Substitutions in a nanobody against a molybdopterin synthase sulfur carrier subunit

The target is the molybdopterin synthase sulfur carrier subunit from Alphaproteobacteria.

Target sequence: MTKLLFFGRTRDAAGCGEMDCEIPAAIESVADLRAWIASRDPALGAVLAARDIRVAADQCICVNEGASIRGASEIAFMPPLSGG

Starting nanobody, numbered sequentially rather than by an antibody scheme: QVQLQESGGGLVQAGGSLRLSCTTSGRISGINQLSWFRQAPGEEREFVGAINDFMRVRYYADSVKGRFTISRDNAKNTFYLQMNSLKTEDTAVYYCAASESPRLGRDEEHFAYWGQGTQVTVSS

Backbone model:
């Protein structure tokens, strides 16, 4: 189980600030995770796909879409907090 | 058609634990989300938590997060609510509910199928 955390407008789109998710084993990267979420919840996926939404795995900002999320205990989706 | 039956309710002291069961039957292959709701006397029915098999997620109301855990046994077609660290404000009739929608939902209108309810009473 991996904890998904949603902040700002991603929280509004998810309907809650956190979920416990059993991410399929085939999902390895940030890009894979975004695509999988979008395939299951197109409305949430569209919000998470915005270019200013950043991803952190275990409190480490993922610097690109190829970054691995395997083994993470938490994955956070975050809009910009300052200035925009 | 889907039928839901809750069991496991009863009287428990504050700080105690209780496990509720919801057995599902009928045309259950189309069910994507199962949820627990509760209703205290004189109050509206409120969301407790859910499991959504399509998104592979579980999520909870803030009032029970960290204390209640949802799990499922597909072999028994049974859905559980493990309630720990119970408080007197957890006293309510607990209902299980089911939705064919793959989307996440917390509102009563999201769920087409409901059980009859099981009473949980937490004494001080």
């Amino acid at each position: 189980m991996t904890k998904l955390l949603f902040f700002g407008r991603t929280r509004d789109a998810a309907g809650c600030g956190e979920m416990d998710c059993e991410i399929p084993a085939a999902i390895e990267s940030v890009a894979d995770l975004r695509a999988w979420i979008a395939s299951r919840d197109p409305a949430l996926g569209a919000v998470l796909a915005a270019r200013d939404i950043r991803v952190a795995a275990d409190q480490c900002i993922c610097v690109n879409e190829g970054a691995s999320i395997r083994g993470a205990s938490e994955i956070a989706f975050m809009p910009p907090l300052s200035g925009g | 058609q889907v039928q839901l039956q809750e069991s496991g309710g009863g009287l428990v002291q504050a700080g105690g634990s209780l496990r509720l069961s919801c057995t599902t039957s009928g045309r259950i292959s189309g069910i994507n989300q199962l949820s627990w709701f509760r209703q205290a006397p004189g109050e509206e029915r409120e969301f407790v938590g859910a499991i959504n098999d399509f998104m592979r997620v579980r999520y909870y109301a803030d009032s029970v997060k960290g204390r209640f855990t949802i799990s499922r046994d597909n072999a028994k077609n049974t859905f559980y609510l493990q309630m720990n660290s119970l408080k007197t404000e957890d006293t309510a009739v607990y209902y299980c509910a089911a939705s064919e929608s793959p989307r996440l939902g917390r509102d009563e209108e999201h769920f087409a199928y409901w059980g009859q309810g099981t009473q949980v009473t937490v004494s001080s």

All structures and binding outcomes here are computed predictions, and none comes from an assay.

Trial 1 makes R58I in the binder's CDR2. As long as it is included, the binder is predicted to underperform the starting design. R58 rests against target M1 and forms a backbone hydrogen bond with target D20, while the isoleucine variant cannot be placed reliably. A short, branched side chain may be a poor replacement for arginine's reach.

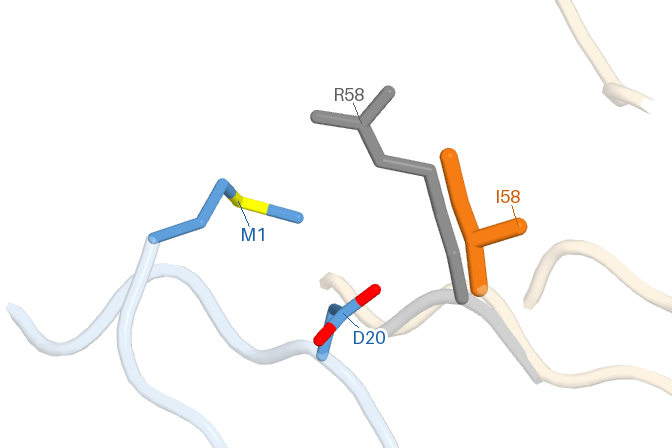
R58I near target M1 and D20, with the old side chain in gray, the new one in orange and target residues in blue. These views use one predicted model apiece and draw its polar contacts as dashes; the text follows the consensus of the predictions, so the two can differ.

Trial 2, F54G in CDR2, seems to diminish predicted affinity. The binder's phenyl ring lies against R40 on a target helix, and without it no dependable complex emerges. Glycine removes that surface and makes the backbone more flexible, and either could contribute.

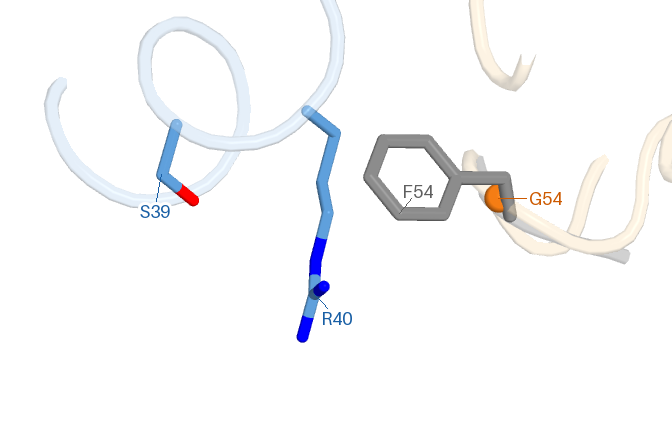
F54G beside target S39 and R40.

Trial 3 is R58L, which, per the model, probably impairs recognition of the target. The binding geometry becomes uncertain, so the fate of the contacts with target M1 and D20 is unknown. Leucine branches farther from the backbone than isoleucine yet also loses, suggesting that hydrophobicity alone is not enough beside this methionine.

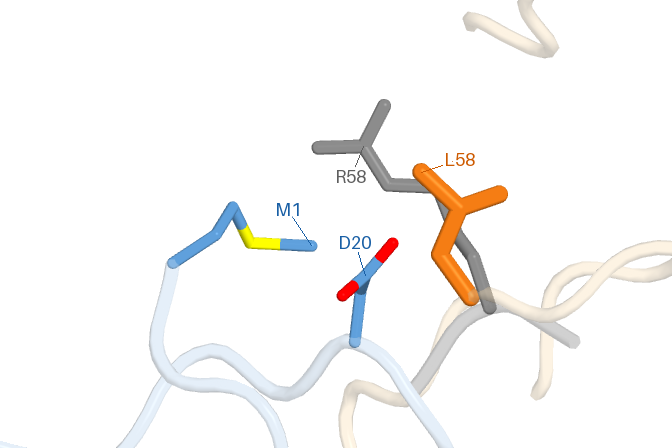
R58L beside target M1 and D20.

Trial 4 puts L104F into CDR3. With it in place, the binder is expected to fall behind the starting design. L104 touches M19 on a target strand, but the phenylalanine variant has no trustworthy placement. The rigid ring may be too bulky for this spot.

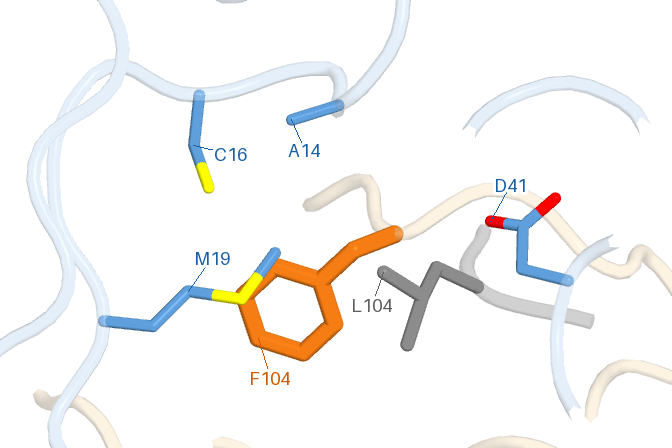
L104F among target A14, C16, M19 and D41.

Trial 5, R56W in CDR2, appears to lower computed affinity. R56 hydrogen bonds to the backbone of target E22 and lies against target E22, P24 and W36. With tryptophan the complex is uncertain, perhaps because a stiff ring cannot follow the path of a flexible, polar arginine.

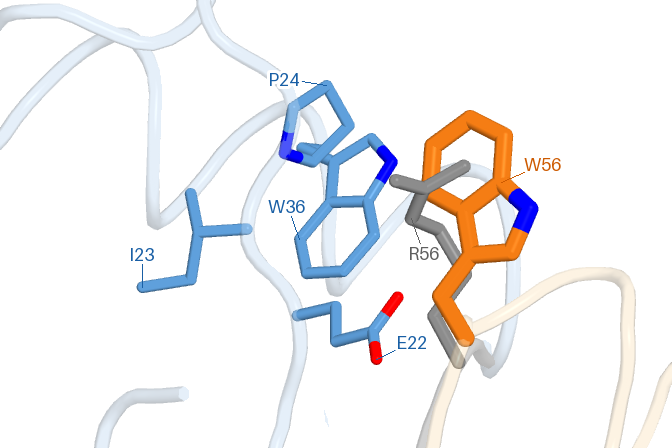
R56W beside target E22, I23, P24 and W36.

Trial 6 is L104V. Per the model, it probably enhances recognition by a large margin, and it is carried forward in the best design so far. Valine keeps leucine's contact with target M19, while binder R106 loses its hydrogen bond to the backbone of target G15. These contacts do not explain the gain, though the loss with phenylalanine suggests that a smaller hydrophobic residue lets CDR3 sit more comfortably.

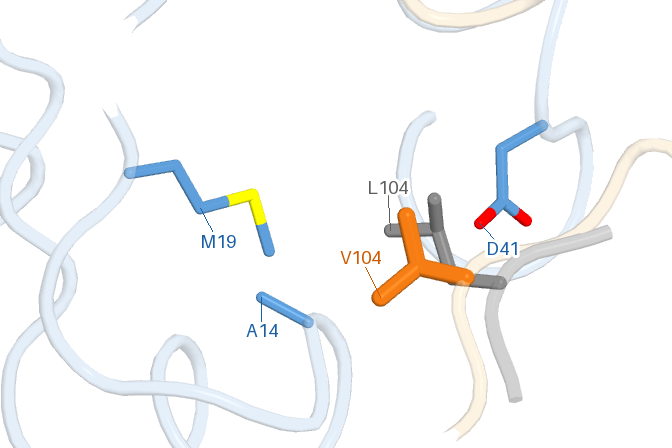
L104V among target A14, M19 and D41.

Trial 7 adds M55W in CDR2. As long as it is present, the binder is predicted to fall far short of the best design so far. M55 nestles against target R40 and D41, and the tryptophan variant cannot be positioned with confidence. Methionine can bend to fit a space that an indole ring may overfill.

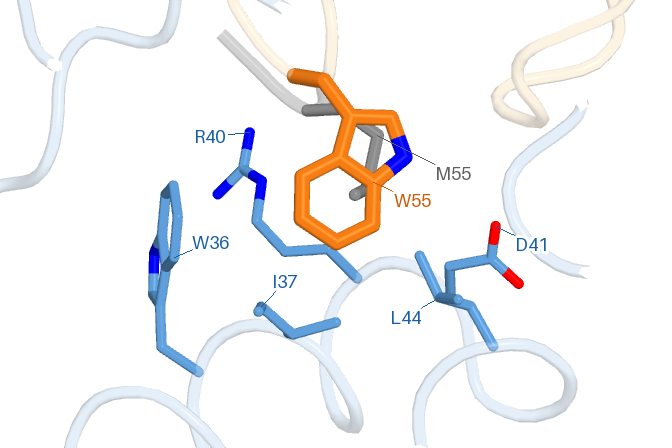
M55W among target W36, I37, R40, D41 and L44.

Trial 8, M55V, seems to cut predicted affinity sharply. Again no reliable arrangement shows what becomes of the contacts with target R40 and D41. Valine may be too short to reach them, so both length and shape seem to matter here.

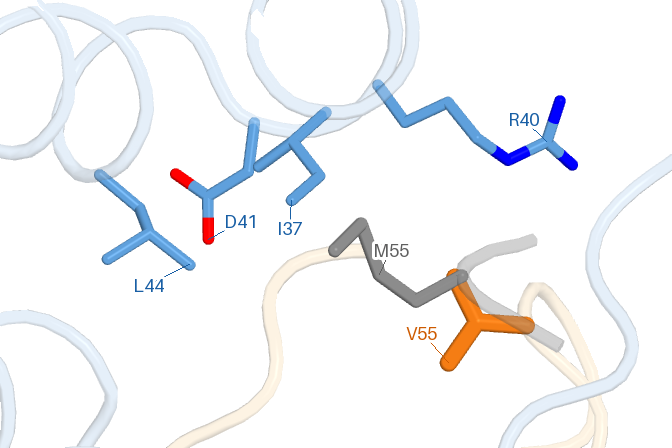
M55V among target I37, R40, D41 and L44.

Trial 9 is R56Y, and the model indicates that it probably impairs recognition severely. Arginine's fit against target E22, P24 and W36 gives way to an ill-defined complex. Tyrosine offers a polar hydroxyl but loses as tryptophan does, which points toward a need for a slender, flexible or positively charged side chain.

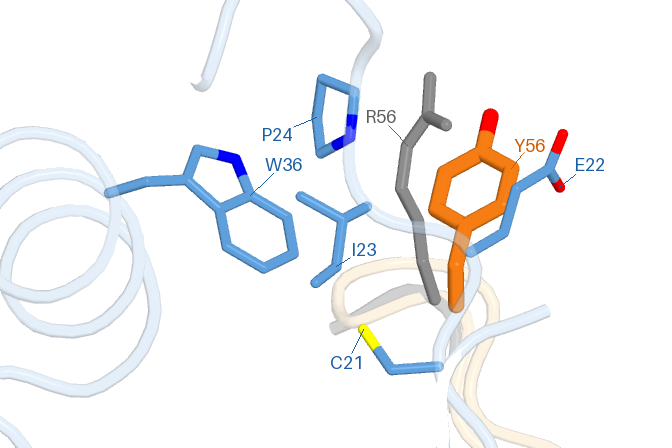
R56Y laid onto the earlier design's pose, with target C21, E22, I23, P24 and W36.

Trial 10 makes V57L in CDR2. A binder carrying it is expected to trail the best design so far by a wide margin. V57 sits against M19 and C21 on the target strand, between binder residues that hydrogen bond to that strand's backbone. The leucine variant has no convincing placement, possibly because its extra length pushes the backbones apart.

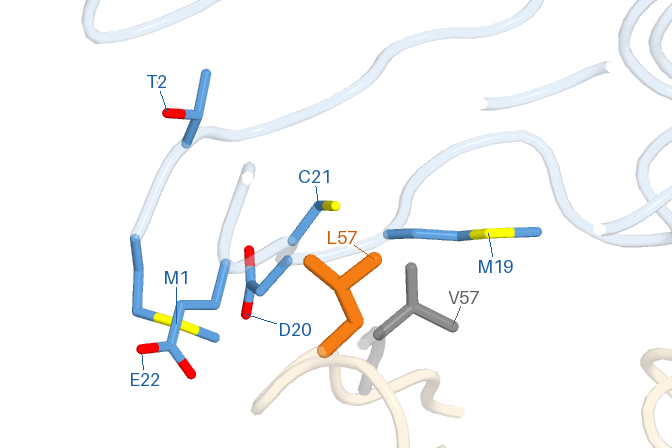
V57L laid onto the earlier design's pose, with target M1, T2 and M19 through E22.

Trial 11, R58K, seems to reduce modelled affinity. Lysine retains the positive charge, the contact with target M1 and the backbone hydrogen bond with target D20, so the contacts do not account for the drop. Arginine's flat guanidinium group may offer a surface that lysine's small tip lacks.

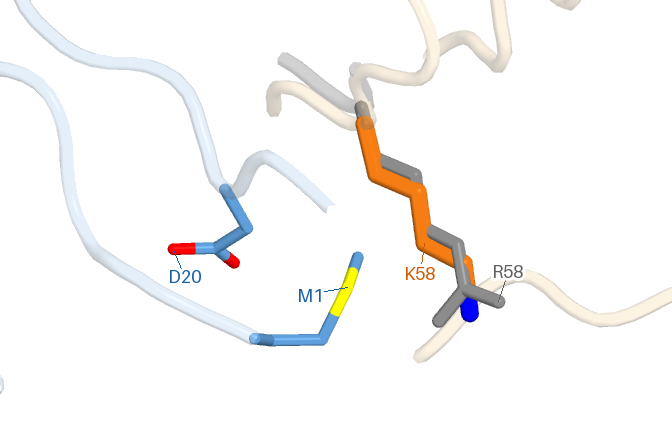
R58K beside target M1 and D20.

Trial 12 is V57S, which by the model's estimate probably weakens recognition greatly. Valine gives target M19 and C21 a nonpolar partner, whereas the serine variant leaves the complex unresolved. A small hydroxyl side chain is likely a poor match for those sulfur-containing residues.

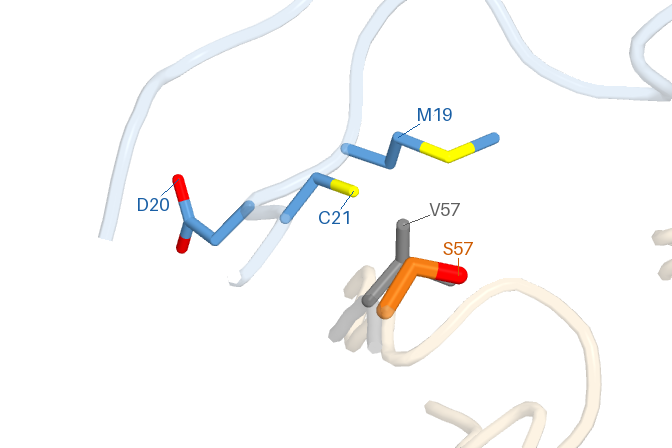
V57S beside target M19, D20 and C21.

Trial 13 puts R106T into CDR3. As long as it is included, the binder is predicted to outbind the best design so far, so it is carried forward with L104V. R106 by now only grazes target G15 and C16, and threonine only grazes G15. No new contact explains the gain, but shedding a long, charged side chain with little to do may lower the cost of binding.

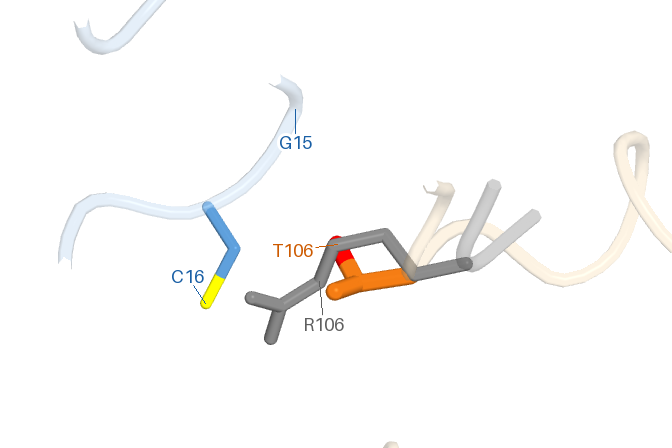
R106T near target G15 and C16.

Trial 14, V57A, appears to diminish predicted affinity greatly. Alanine still touches target M19 but no longer reaches target C21, and binder R103 stops resting against target D41. Taken with leucine and serine, this suggests that the site needs a nonpolar side chain of just about valine's size.

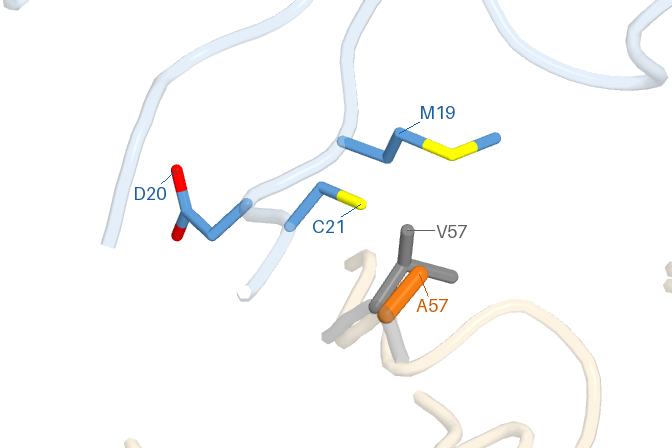
V57A beside target M19, D20 and C21.

Trial 15 is R103Y in CDR3. Per the model, it probably does major harm to recognition. In the best design so far, R103 lies against target D41, forms a salt bridge with it and hydrogen bonds to the backbone of target A13. Tyrosine still touches D41 but makes neither polar interaction, which likely explains the loss.

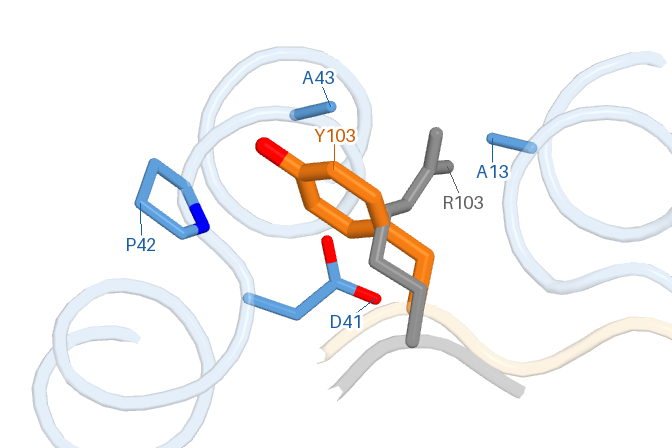
R103Y among target A13, D41, P42 and A43.

Trial 16 makes R58N. With this substitution, the binder is expected to perform far below the best design so far. Asparagine preserves the backbone hydrogen bond with target D20 but loses touch with target M1. Backbone pairing alone therefore seems insufficient at this position.

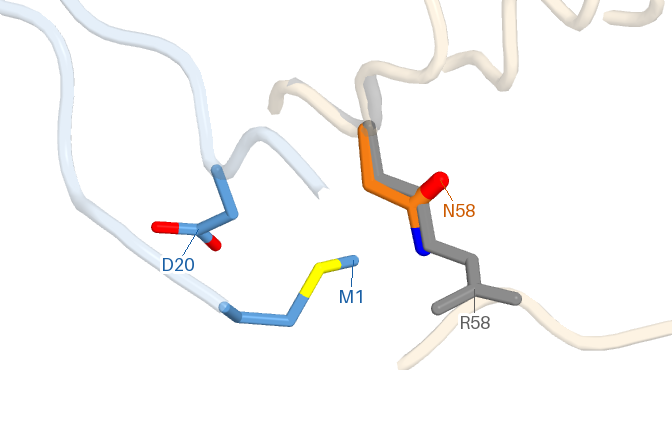
R58N beside target M1 and D20.

Trial 17, M55Y, seems to lower computed affinity steeply. Methionine's contacts with target R40 and D41 give way to a complex too uncertain to interpret. Tyrosine joins tryptophan and valine in suggesting that neither a ring nor a short branch can stand in for this flexible chain.

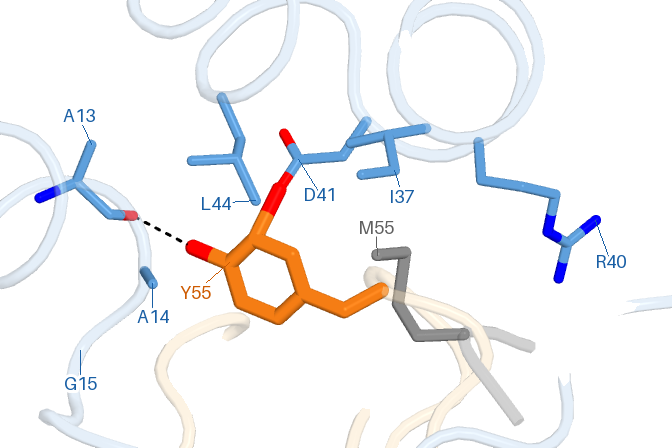
M55Y among target A13, A14, G15, I37, R40, D41 and L44.

Trial 18 is R58W, which, per the model, probably leaves recognition about where it is, and it is not carried forward. Tryptophan keeps both the contact with target M1 and the backbone hydrogen bond with target D20. It matches arginine where lysine, asparagine, leucine and isoleucine do not, so a large side chain with a flat face may matter more than charge.

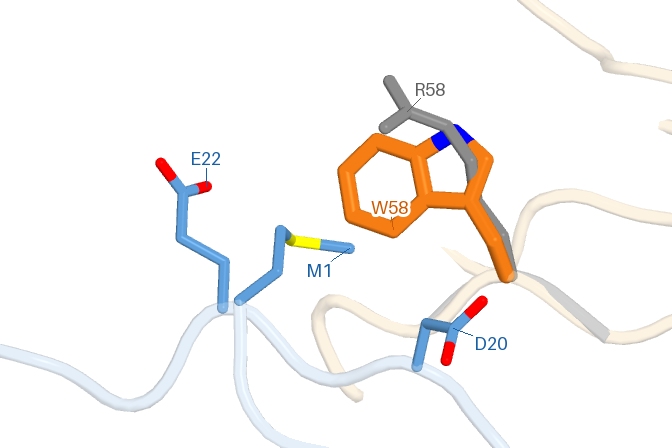
R58W beside target M1, D20 and E22.

The best design overall carries L104V and R106T. It is predicted to bind far better than the starting nanobody, with moderate confidence in the modelled interface.

Final sequence: QVQLQESGGGLVQAGGSLRLSCTTSGRISGINQLSWFRQAPGEEREFVGAINDFMRVRYYADSVKGRFTISRDNAKNTFYLQMNSLKTEDTAVYYCAASESPRVGTDEEHFAYWGQGTQVTVSS

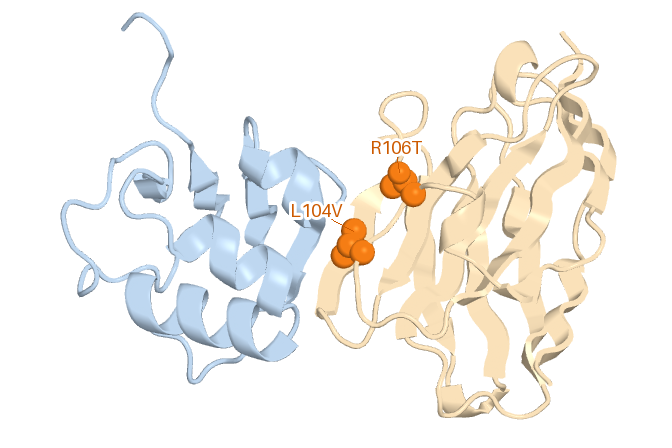
The whole final complex, with the target in pale blue, the binder in pale orange and the L104V and R106T side chains as orange spheres.

For this target, the predictions favor a CDR2 whose backbone pairs with target D20 and E22 through binder positions 58 and 56. Position 56 does best as arginine, which also forms a salt bridge with target E22 in the final design. Position 57 favors valine against target M19 and C21, and position 58 accepts arginine or tryptophan against target M1. Binder F54 and M55 are worth keeping against target R40, with M55 also meeting target D41. Binder Y59 touches target C16 and M19, and framework K65 forms a salt bridge with target E18, though neither is tested by substitution.

In CDR3, the predictions favor arginine at 103 for target D41 and A13, a compact valine at 104 against target G15 and M19, and threonine over arginine at the peripheral position 106. They argue against aromatic rings at binder positions 55, 56, 103 and 104, glycine at 54, valine at 55, a change of size or polarity at 57, and lysine or shorter side chains at 58.